# A Helical Minibinder on an Omp19-Type Protease Inhibitor Domain

At the centre of this binding site lies a tryptophan, a broad, flat side chain set among phenylalanine, leucine and isoleucine on the strands of the target, an alkaline proteinase inhibitor/outer membrane lipoprotein Omp19 domain-containing protein from Hyphomicrobiales. The structures here are predicted and the binding outcomes are inferred from them; nothing was measured.

Target sequence: MRAVLLVGLLGTNPAFAANEPASRPSNGRFALHAEACKANDIFLTLKDDRIDLPVFSCTRLAFKPVSARGDTAVWDVAAKHCEGEEGKPGPQRFKLEAKGTSLRILWSDGAKSAPLMRCGK

Starting binder, a minibinder of 93 residues: MSEKRSKEVEKILEEFLEFLKVILEEAKKKEDKELIEELIEFVEEDVKPFESDKVLFIIYQILQSLRYMGLDISEETKEHIEEMLKELKKRKR

Backbone model:
Amino acid sequence: MRAVLLVGLLGTNPAFAANEPASRPSNGRFALHAEACKANDIFLTLKDDRIDLPVFSCTRLAFKPVSARGDTAVWDVAAKHCEGEEGKPGPQRFKLEAKGTSLRILWSDGAKSAPLMRCGK
Amino acid sequence: MSEKRSKEVEKILEEFLEFLKVILEEAKKKEDKELIEELIEFVEEDVKPFESDKVLFIIYQILQSLRYMGLDISEETKEHIEEMLKELKKRKR
């Protein structure tokens, strides 16, 4: 499946020390395209224990590193409360994948986000 | 473990598929047409098992991506992209 991958992947990658894997991804604002960053058209905000998306949000996130290899790191995320438009509020589990300067959501039901670039401040 | 979707979300999905076909007809570049064809196939084949909030998430992601692709499409169609994004944002609680 390749159609969702056409959004450009741009951004700055924080320097990671290969000998100390991060316990969680850094807080940040992420967008589908560099021009969206410039226009402050943010797709995903990760701040502390909260993640905000266009159609739902999750709070009380707990992160567990799964792997860190090269420029790719993956975390399991357990959210105690997610709330969207249609579904019943409640806990969810998903993964976050950082690859180079991008971030991607891997939902437990197999849905994925496009790669999202980190926006600057 | 079967996923539930509301009738309203099913209608949104159907309207979105019709809209992608409009974009396909208007796009002039071969690369853009091929991309829109792949998006239509993806939505028709791979999105259907997802729950309503994930379907809406995917539609929003595609629409926002289309905003930034520089497609050579009509102003009316560009305005419709913005209308759909606005409607999807209004549904968030």

The tryptophan is the target's Trp107. With Phe43, Leu53, Phe56 and Ile105 it forms a greasy surface. To one side runs an acidic stretch, Glu83 to Glu86, ending at Gly87. To the other lie Asp41 and the loop from Asp109 to Ala114. The binder lays its helix 3 across this surface. Its Phe57 faces the hydrophobic centre, its Asp53 reaches the Glu85–Gly87 backbone, and its Gln61, Gln64, Arg67 and Tyr68 continue toward Asp41 and the far loop. Each variant below is compared with the template, the best design so far.

## 1. F42L/F57L

The variant carries two mutations, F42L in helix 2 and F57L in helix 3. Their combined effect on binding is predicted to be null, and the template stays as it was. Binder Phe42 has no steady target contact, and neither does its leucine replacement. Phe57 packs on the target's Phe43, Leu53, Ile105 and Ser113; Leu57 instead meets Leu53, Pro54, Val55 and Trp107. One hydrophobic side chain replaces another on a hydrophobic surface, which probably explains the small consequence.

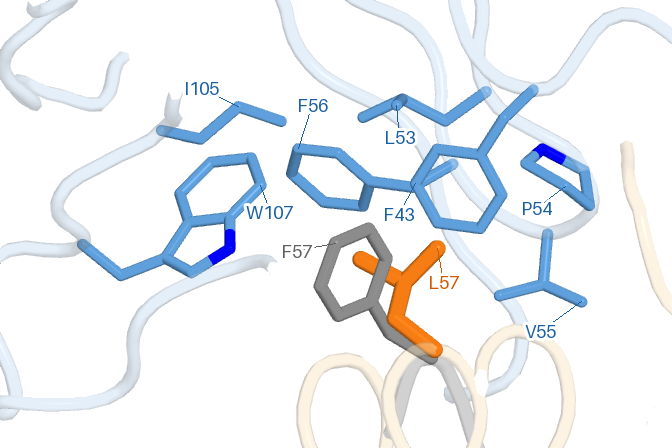
Close-up of F57L, with the old side chain in gray, the new one in orange and the target's Phe43, Leu53, Pro54, Val55, Phe56, Ile105 and Trp107 in blue. These views use one predicted model apiece and draw its polar contacts as dashes; the discussion ignores those that don't recur across predictions.

## 2. D53I/R93I

Here D53I, in helix 3, is joined by R93I in the C-terminal tail. Under this variant, interaction with the target is predicted to be disfavoured, and the template is kept. In the template, the Asp53 side chain hydrogen-bonds to the backbone of the target's Glu85, Glu86 and Gly87 and packs on Phe56, Gly84 and Glu86. Arg93 only grazes Glu85. The variant's placement is too uncertain for its new contacts to be read. Isoleucine cannot form the aspartate's hydrogen bonds, a likely part of the loss, though the pair does not separate the two mutations.

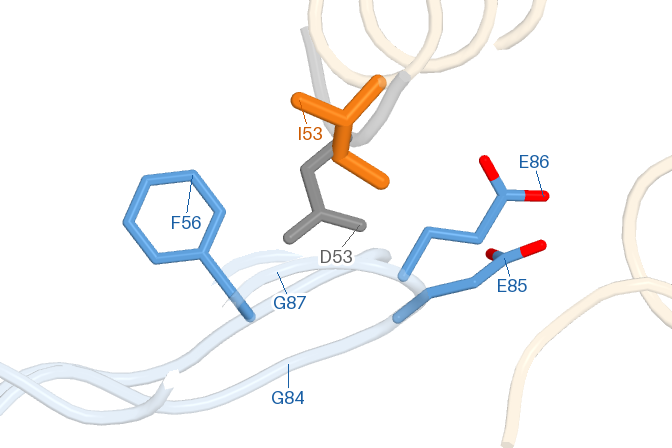
Close-up of D53I beside the target's Phe56, Gly84, Glu85, Glu86 and Gly87.

## 3. F57I

This variant has a single mutation, F57I, at the centre of helix 3. Introducing it is predicted to leave the binder's affinity for the target about unchanged, so the template is retained. Phe57 touches the target's Phe43, Leu53, Ile105 and Ser113, whereas Ile57 packs on Val55, Phe56, Glu85 and Trp107. Nearby, binder Phe50 loses its contact with Gly110, and Asp53 no longer packs on Glu86. The new side chain is smaller but still hydrophobic, and the surface offers it other nonpolar partners, which may be why little changes.

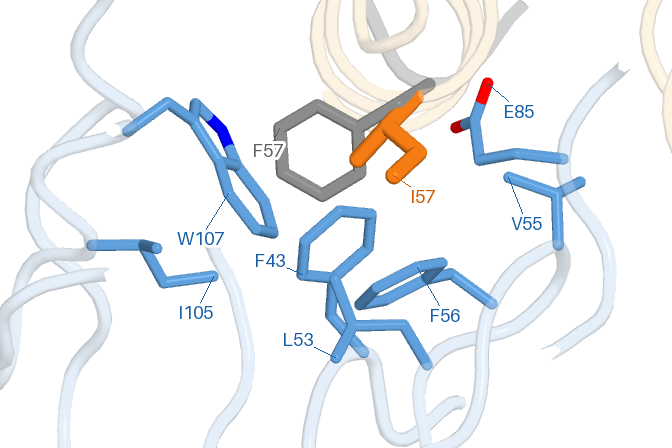
Close-up of F57I with the target's Phe43, Leu53, Val55, Phe56, Glu85, Ile105 and Trp107.

## 4. L35M/Y60K

L35M lies in helix 2 and Y60K in helix 3, one turn beyond Phe57. With both in place, the predicted association with the target seems to deteriorate greatly, and the template does not change. Leu35 makes no steady contact with the target. Tyr60 packs its ring on the target's Phe43 and Pro54. Lysine brings a charge and no ring to that nonpolar pair, a plausible source of trouble. L35M may also contribute, and no dependable arrangement of the variant is available to settle the matter.

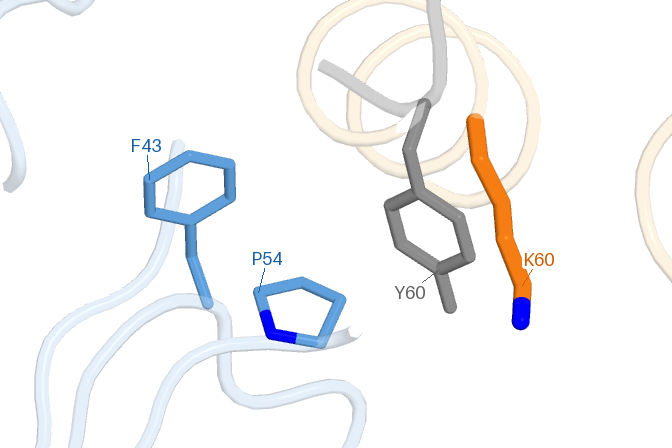
Close-up of Y60K facing the target's Phe43 and Pro54.

## 5. D53L/Q64F

Both mutations, D53L and Q64F, fall in helix 3. Taken together, they appear to disfavor binding in the prediction, and the template carries on. Asp53 supplies side-chain hydrogen bonds to the target backbone at Glu85, Glu86 and Gly87. Gln64 packs on Leu32 and Asp41 and hydrogen-bonds to Asp41. Leucine and phenylalanine can replace neither set of polar contacts with their side chains, which probably accounts for some of the loss. How much belongs to each position remains open.

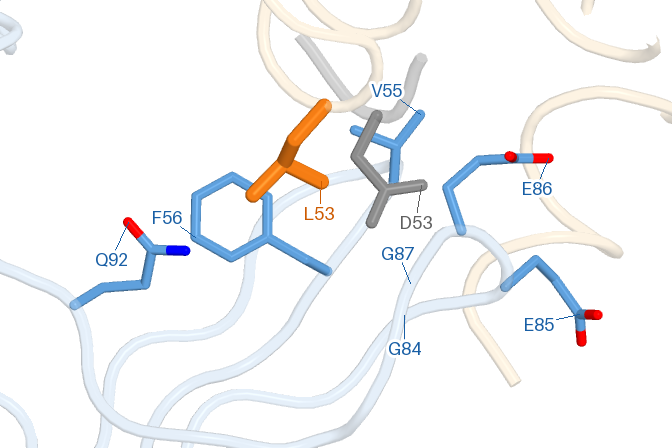
Close-up of D53L with the target's Val55, Phe56, Gly84, Glu85, Glu86, Gly87 and Gln92.

## 6. E3K/K92L

E3K sits in the N-terminal loop and K92L near the C-terminus. The effect of the pair on binding is predicted to be unfavorable, so the template remains in use. Glu3 has no steady target contact. Lys92 hydrogen-bonds to the backbone of the target's Leu53 and packs on Pro54 and Val55. Leucine could still pack against nonpolar neighbours, but it cannot make the lysine's hydrogen bond, a possible reason for the decline. The charge reversal at position 3 is a second candidate.

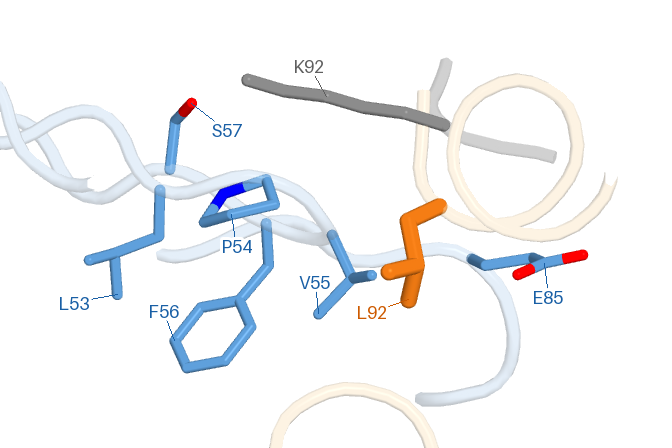
Close-up of K92L, laid onto the earlier design's pose, near the target's Leu53, Pro54, Val55, Phe56, Ser57 and Glu85.

## 7. K54Q/K92A

This variant combines K54Q in helix 3 with K92A in the C-terminal tail. Interaction with the target is predicted to be disfavoured, and the template holds its place. Lys54 packs along the target's Trp107, while Lys92 packs on Pro54 and Val55 and hydrogen-bonds to the Leu53 backbone. Both replacements remove a positive charge, and alanine is also much shorter than lysine. Lost reach at position 92 may matter, but the prediction does not isolate it from the change at position 54.

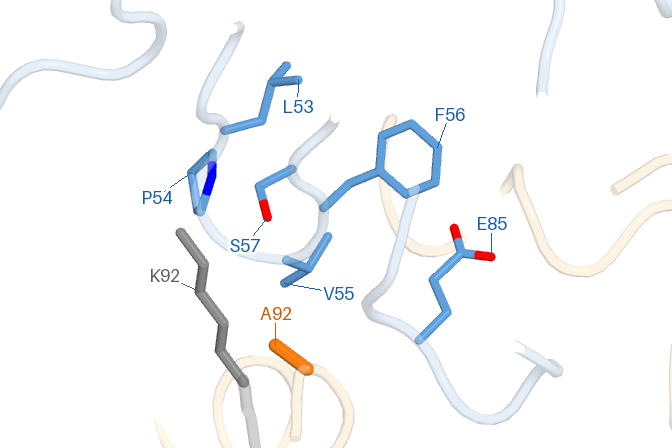
Close-up of K92A with the target's Leu53, Pro54, Val55, Phe56, Ser57 and Glu85.

## 8. R93Y

The single mutation R93Y replaces the last residue of the binder. Introducing it is predicted to decrease affinity for the target, and the template is unchanged. Arg93 makes only slight contact with the target's Glu85. Tyrosine removes a positive charge beside an acidic stretch, which is unlikely to help, yet so light a contact does not really explain the result. The variant's own interface cannot be described with confidence.

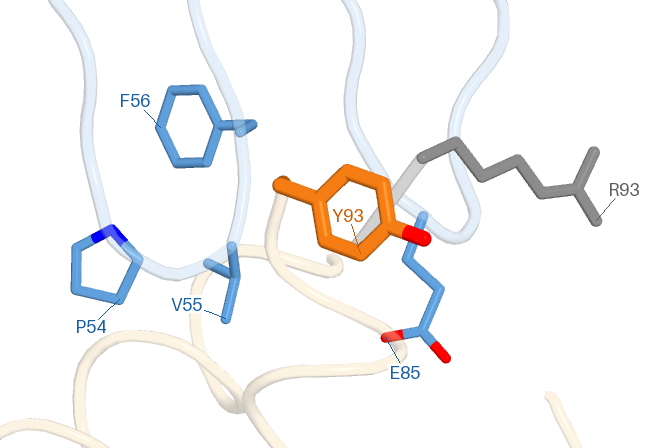
Close-up of R93Y, laid onto the earlier design's pose, with the target's Pro54, Val55, Phe56 and Glu85.

## 9. L35T/Y60F

L35T in helix 2 accompanies Y60F in helix 3. With these mutations, the predicted association with the target seems to deteriorate, and the template persists. Phenylalanine keeps the aromatic ring that Tyr60 lays on the target's Phe43 and Pro54, removing only the hydroxyl, for which the template shows no hydrogen bond to the target. The contacts therefore do not explain the loss. L35T, which introduces a smaller, more polar side chain away from the target, may share responsibility.

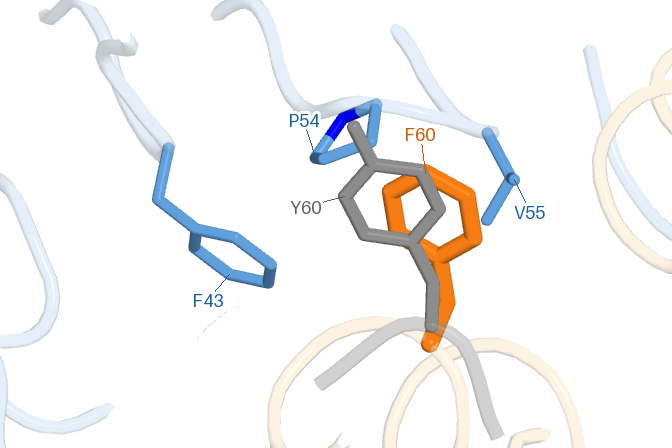
Close-up of Y60F with the target's Phe43, Pro54 and Val55.

## 10. K89R

K89R is a lone mutation in helix 4. Taken on its own, it appears to favor binding strongly in the prediction, and this variant becomes the new template. Lys89 has no steady target contact, and Arg89 does little more than brush Pro54. Elsewhere, binder Lys54 gains a hydrogen bond to the target's Gln92. The positive charge is conserved, and these modest contacts do not account for so large a predicted gain.

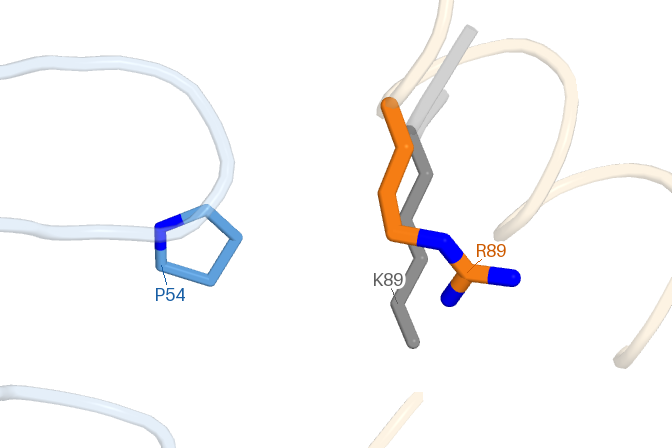
Close-up of K89R near the target's Pro54.

## 11. D53L/R91M

On the new template, D53L in helix 3 is paired with R91M in the C-terminal tail. The effect on binding is predicted to be strongly unfavorable, and the K89R template stays. Asp53 hydrogen-bonds to the backbone of the target's Glu85 and Glu86 and packs on Phe56 and Gly84. Arg91 forms salt bridges with Glu85 and Glu86. The two uncharged replacements cannot reproduce these polar links, a likely reason for the loss, although its division between them is unknown.

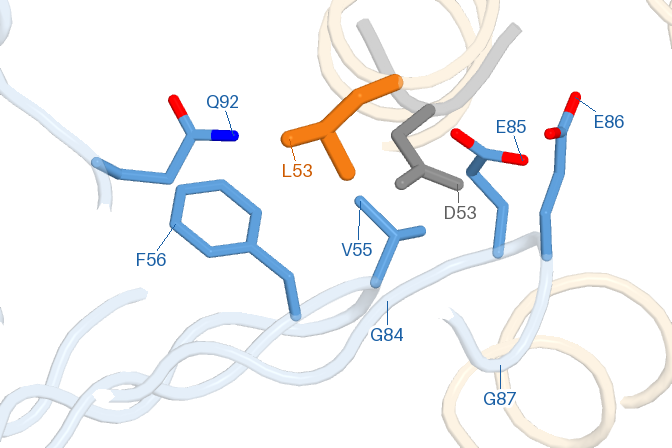
Close-up of D53L with the target's Val55, Phe56, Gly84, Glu85, Glu86, Gly87 and Gln92.

## 12. I58M/Q61I

Both mutations, I58M and Q61I, lie in helix 3. Under this variant, interaction with the target is predicted to be strongly disfavoured, and the template is again retained. Ile58 merely skims the target's Ala111. Gln61 is more engaged: it packs on Leu32, Phe43 and Ser113, and its side chain hydrogen-bonds to the backbone of Ala114. Isoleucine cannot make that bond, which plausibly contributes to the loss. An effect of I58M cannot be excluded.

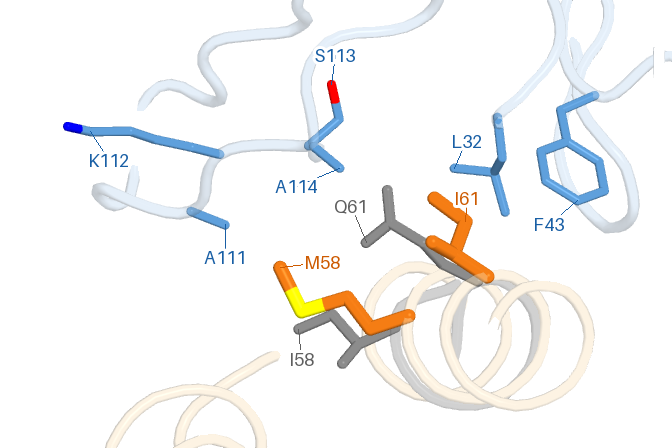
Close-up of Q61I and I58M with the target's Leu32, Phe43, Ala111, Lys112, Ser113 and Ala114.

## 13. R5L/R67K

R5L is in the N-terminal loop and R67K in helix 3. Introducing the pair is predicted to increase affinity for the target by a large margin, and both mutations enter the template. Position 5 has no steady target contact before or after the change. Lys67 preserves the arginine's salt bridge with the target's Asp41. Other contacts shift: Lys54 gains packing on Phe56, while Arg93 loses packing on Glu83. Nothing here clearly explains the size of the gain or assigns it to one mutation.

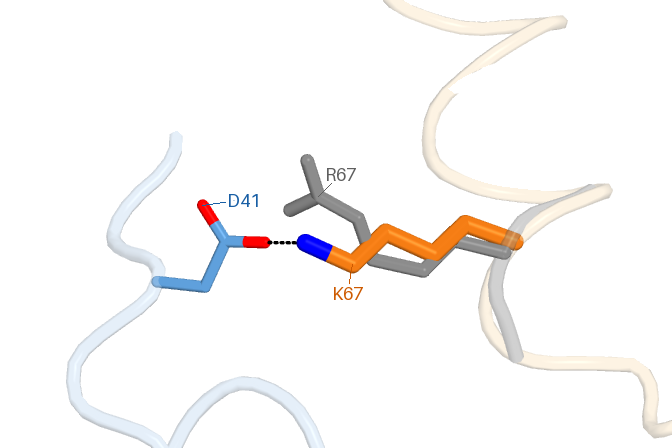
Close-up of R67K with the target's Asp41.

## 14. S2N

The variant has one mutation, S2N, near the binder's N-terminus. With it, the predicted association with the target seems to hold about steady, and the template is not replaced. Neither Ser2 nor Asn2 has a steady target contact. One polar, uncharged side chain replaces another away from the interface, consistent with a negligible effect. A new contact between binder Ile58 and the target's Ala111 brings no evident benefit.

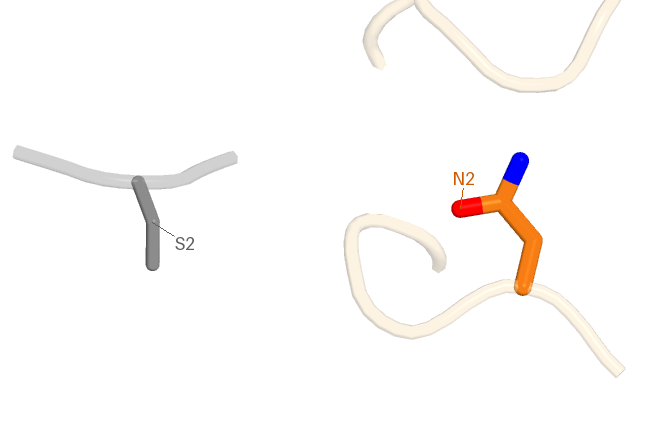
Close-up of S2N, with the old binder laid onto the new pose and no target residue near enough to be drawn.

## 15. E8R/F57W

E8R changes helix 1, and F57W changes the centre of helix 3. Taken together, they appear to favor binding in the prediction, and the variant becomes the template. Glu8 lightly touches the target's Glu86, a like charge; Arg8 forms salt bridges with Glu85 and Glu86. Trp57 keeps Phe43, Phe56, Ile105, Trp107 and Ser113 as partners and adds Pro54, Val55, Ala111 and Lys112, while giving up Leu53. Better charge pairing and a larger aromatic surface probably both help, but their shares are not separated.

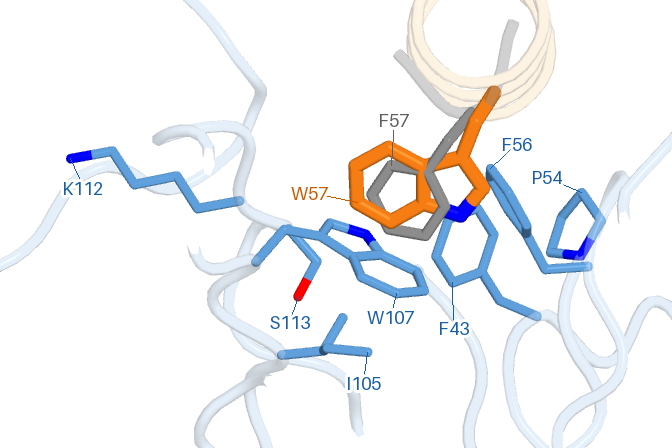
Close-up of F57W among the target's Phe43, Pro54, Phe56, Ile105, Trp107, Lys112 and Ser113.

## 16. R8H/F50Y

R8H revisits helix 1, and F50Y changes the loop before helix 3. The combined effect on binding is predicted to be null, so Arg8 and Phe50 remain in the template. His8 loses the salt bridges with the target's Glu85 and Glu86, retaining only a light touch on Glu86. Tyr50 keeps the packing on Asp109, Gly110 and Ala111 and adds a hydrogen bond to the Ala111 backbone. The gain may offset the loss, or neither may count for much.

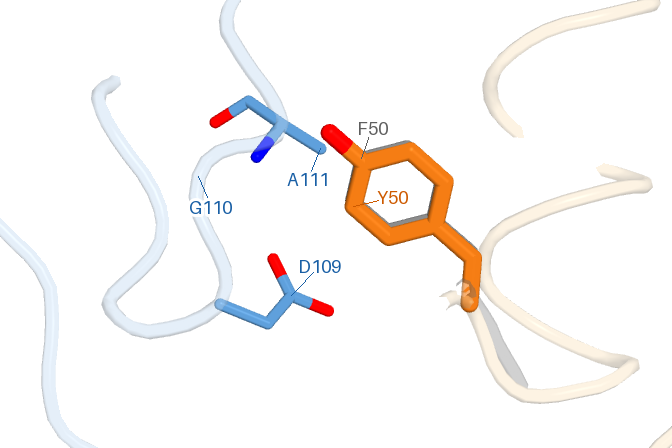
Close-up of F50Y with the target's Asp109, Gly110 and Ala111.

## 17. E38D

E38D is a single mutation in helix 2. Under this variant, interaction with the target is predicted to be essentially unaffected, and the template remains the same. Neither Glu38 nor Asp38 makes a steady target contact. The substitution shortens the side chain but preserves its negative charge, so a small effect is unsurprising.

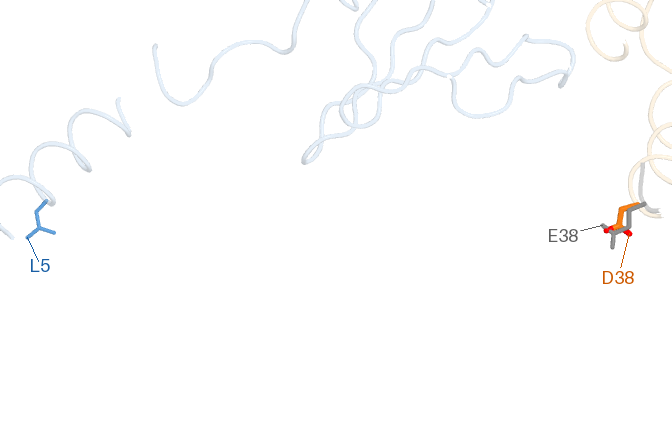
Close-up of E38D, with the target's Leu5 the only target residue drawn.

## 18. R93L

R93L returns to the binder's last residue. Introducing it is predicted to leave affinity for the target about unchanged, and the template keeps Arg93. In this template, Arg93 packs on the target's Glu83 and Glu85 and forms a salt bridge with Glu83; Leu93 has no steady target contact. The loss of a visible salt bridge without a clear penalty suggests that this terminal contact contributes little here.

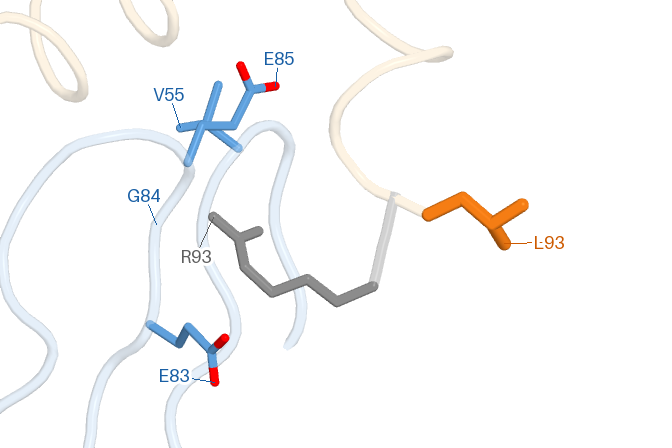
Close-up of R93L with the target's Val55, Glu83, Gly84 and Glu85.

## The final design

The best design overall is the template from the E8R/F57W variant. It carries R5L, E8R, F57W, R67K and K89R, and its predicted binding is far better than that of the starting binder.

Final binder sequence: MSEKLSKRVEKILEEFLEFLKVILEEAKKKEDKELIEELIEFVEEDVKPFESDKVLWIIYQILQSLKYMGLDISEETKEHIEEMLKELRKRKR

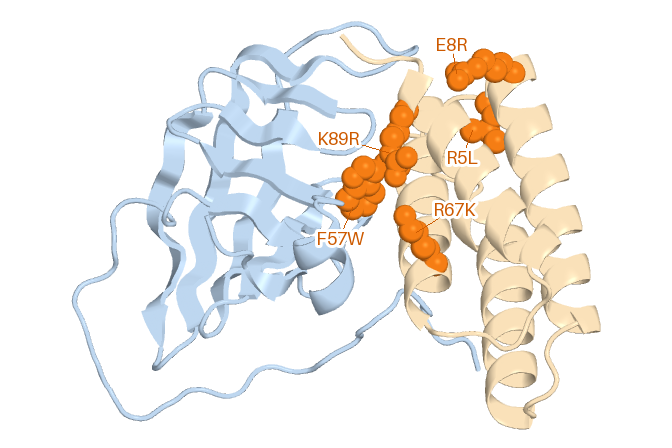
The whole final complex, with the target in pale blue, the binder in pale orange and the side chains that differ from the start as orange spheres.

## What this target wants from a binder

The predictions favor a helix whose centre is hydrophobic and whose edges are polar. Position 57 should carry a hydrophobic side chain for the surface around Trp107. Leucine and isoleucine are tolerated, while tryptophan makes the widest contact and belongs to a favorable pair. At position 60, tyrosine is the safest choice: lysine and phenylalanine both accompany losses, though each came with a change at position 35.

Polar side chains matter around this centre. Asp53 reaches the Glu85–Gly87 backbone, and Gln61 reaches the loop at Lys112 and Ala114. Hydrophobic replacements at either position are best avoided, with the caution that all were tested in pairs. Gln64 deserves similar care.

Positive charge suits the target's acidic places. In the final model, Lys67 and Arg89 both form salt bridges with Asp41, and Arg8 pairs with Glu85 and Glu86. Lys54, Arg91 and Lys92 are also worth keeping, although their replacements were never tested alone. Not every such contact is essential: losing Arg8's salt bridges alongside F50Y is neutral, and R93L is neutral in the final background even though R93Y is unfavorable in the starting one.

The large predicted gains with K89R and R5L/R67K warn against judging a mutation by its direct contacts alone.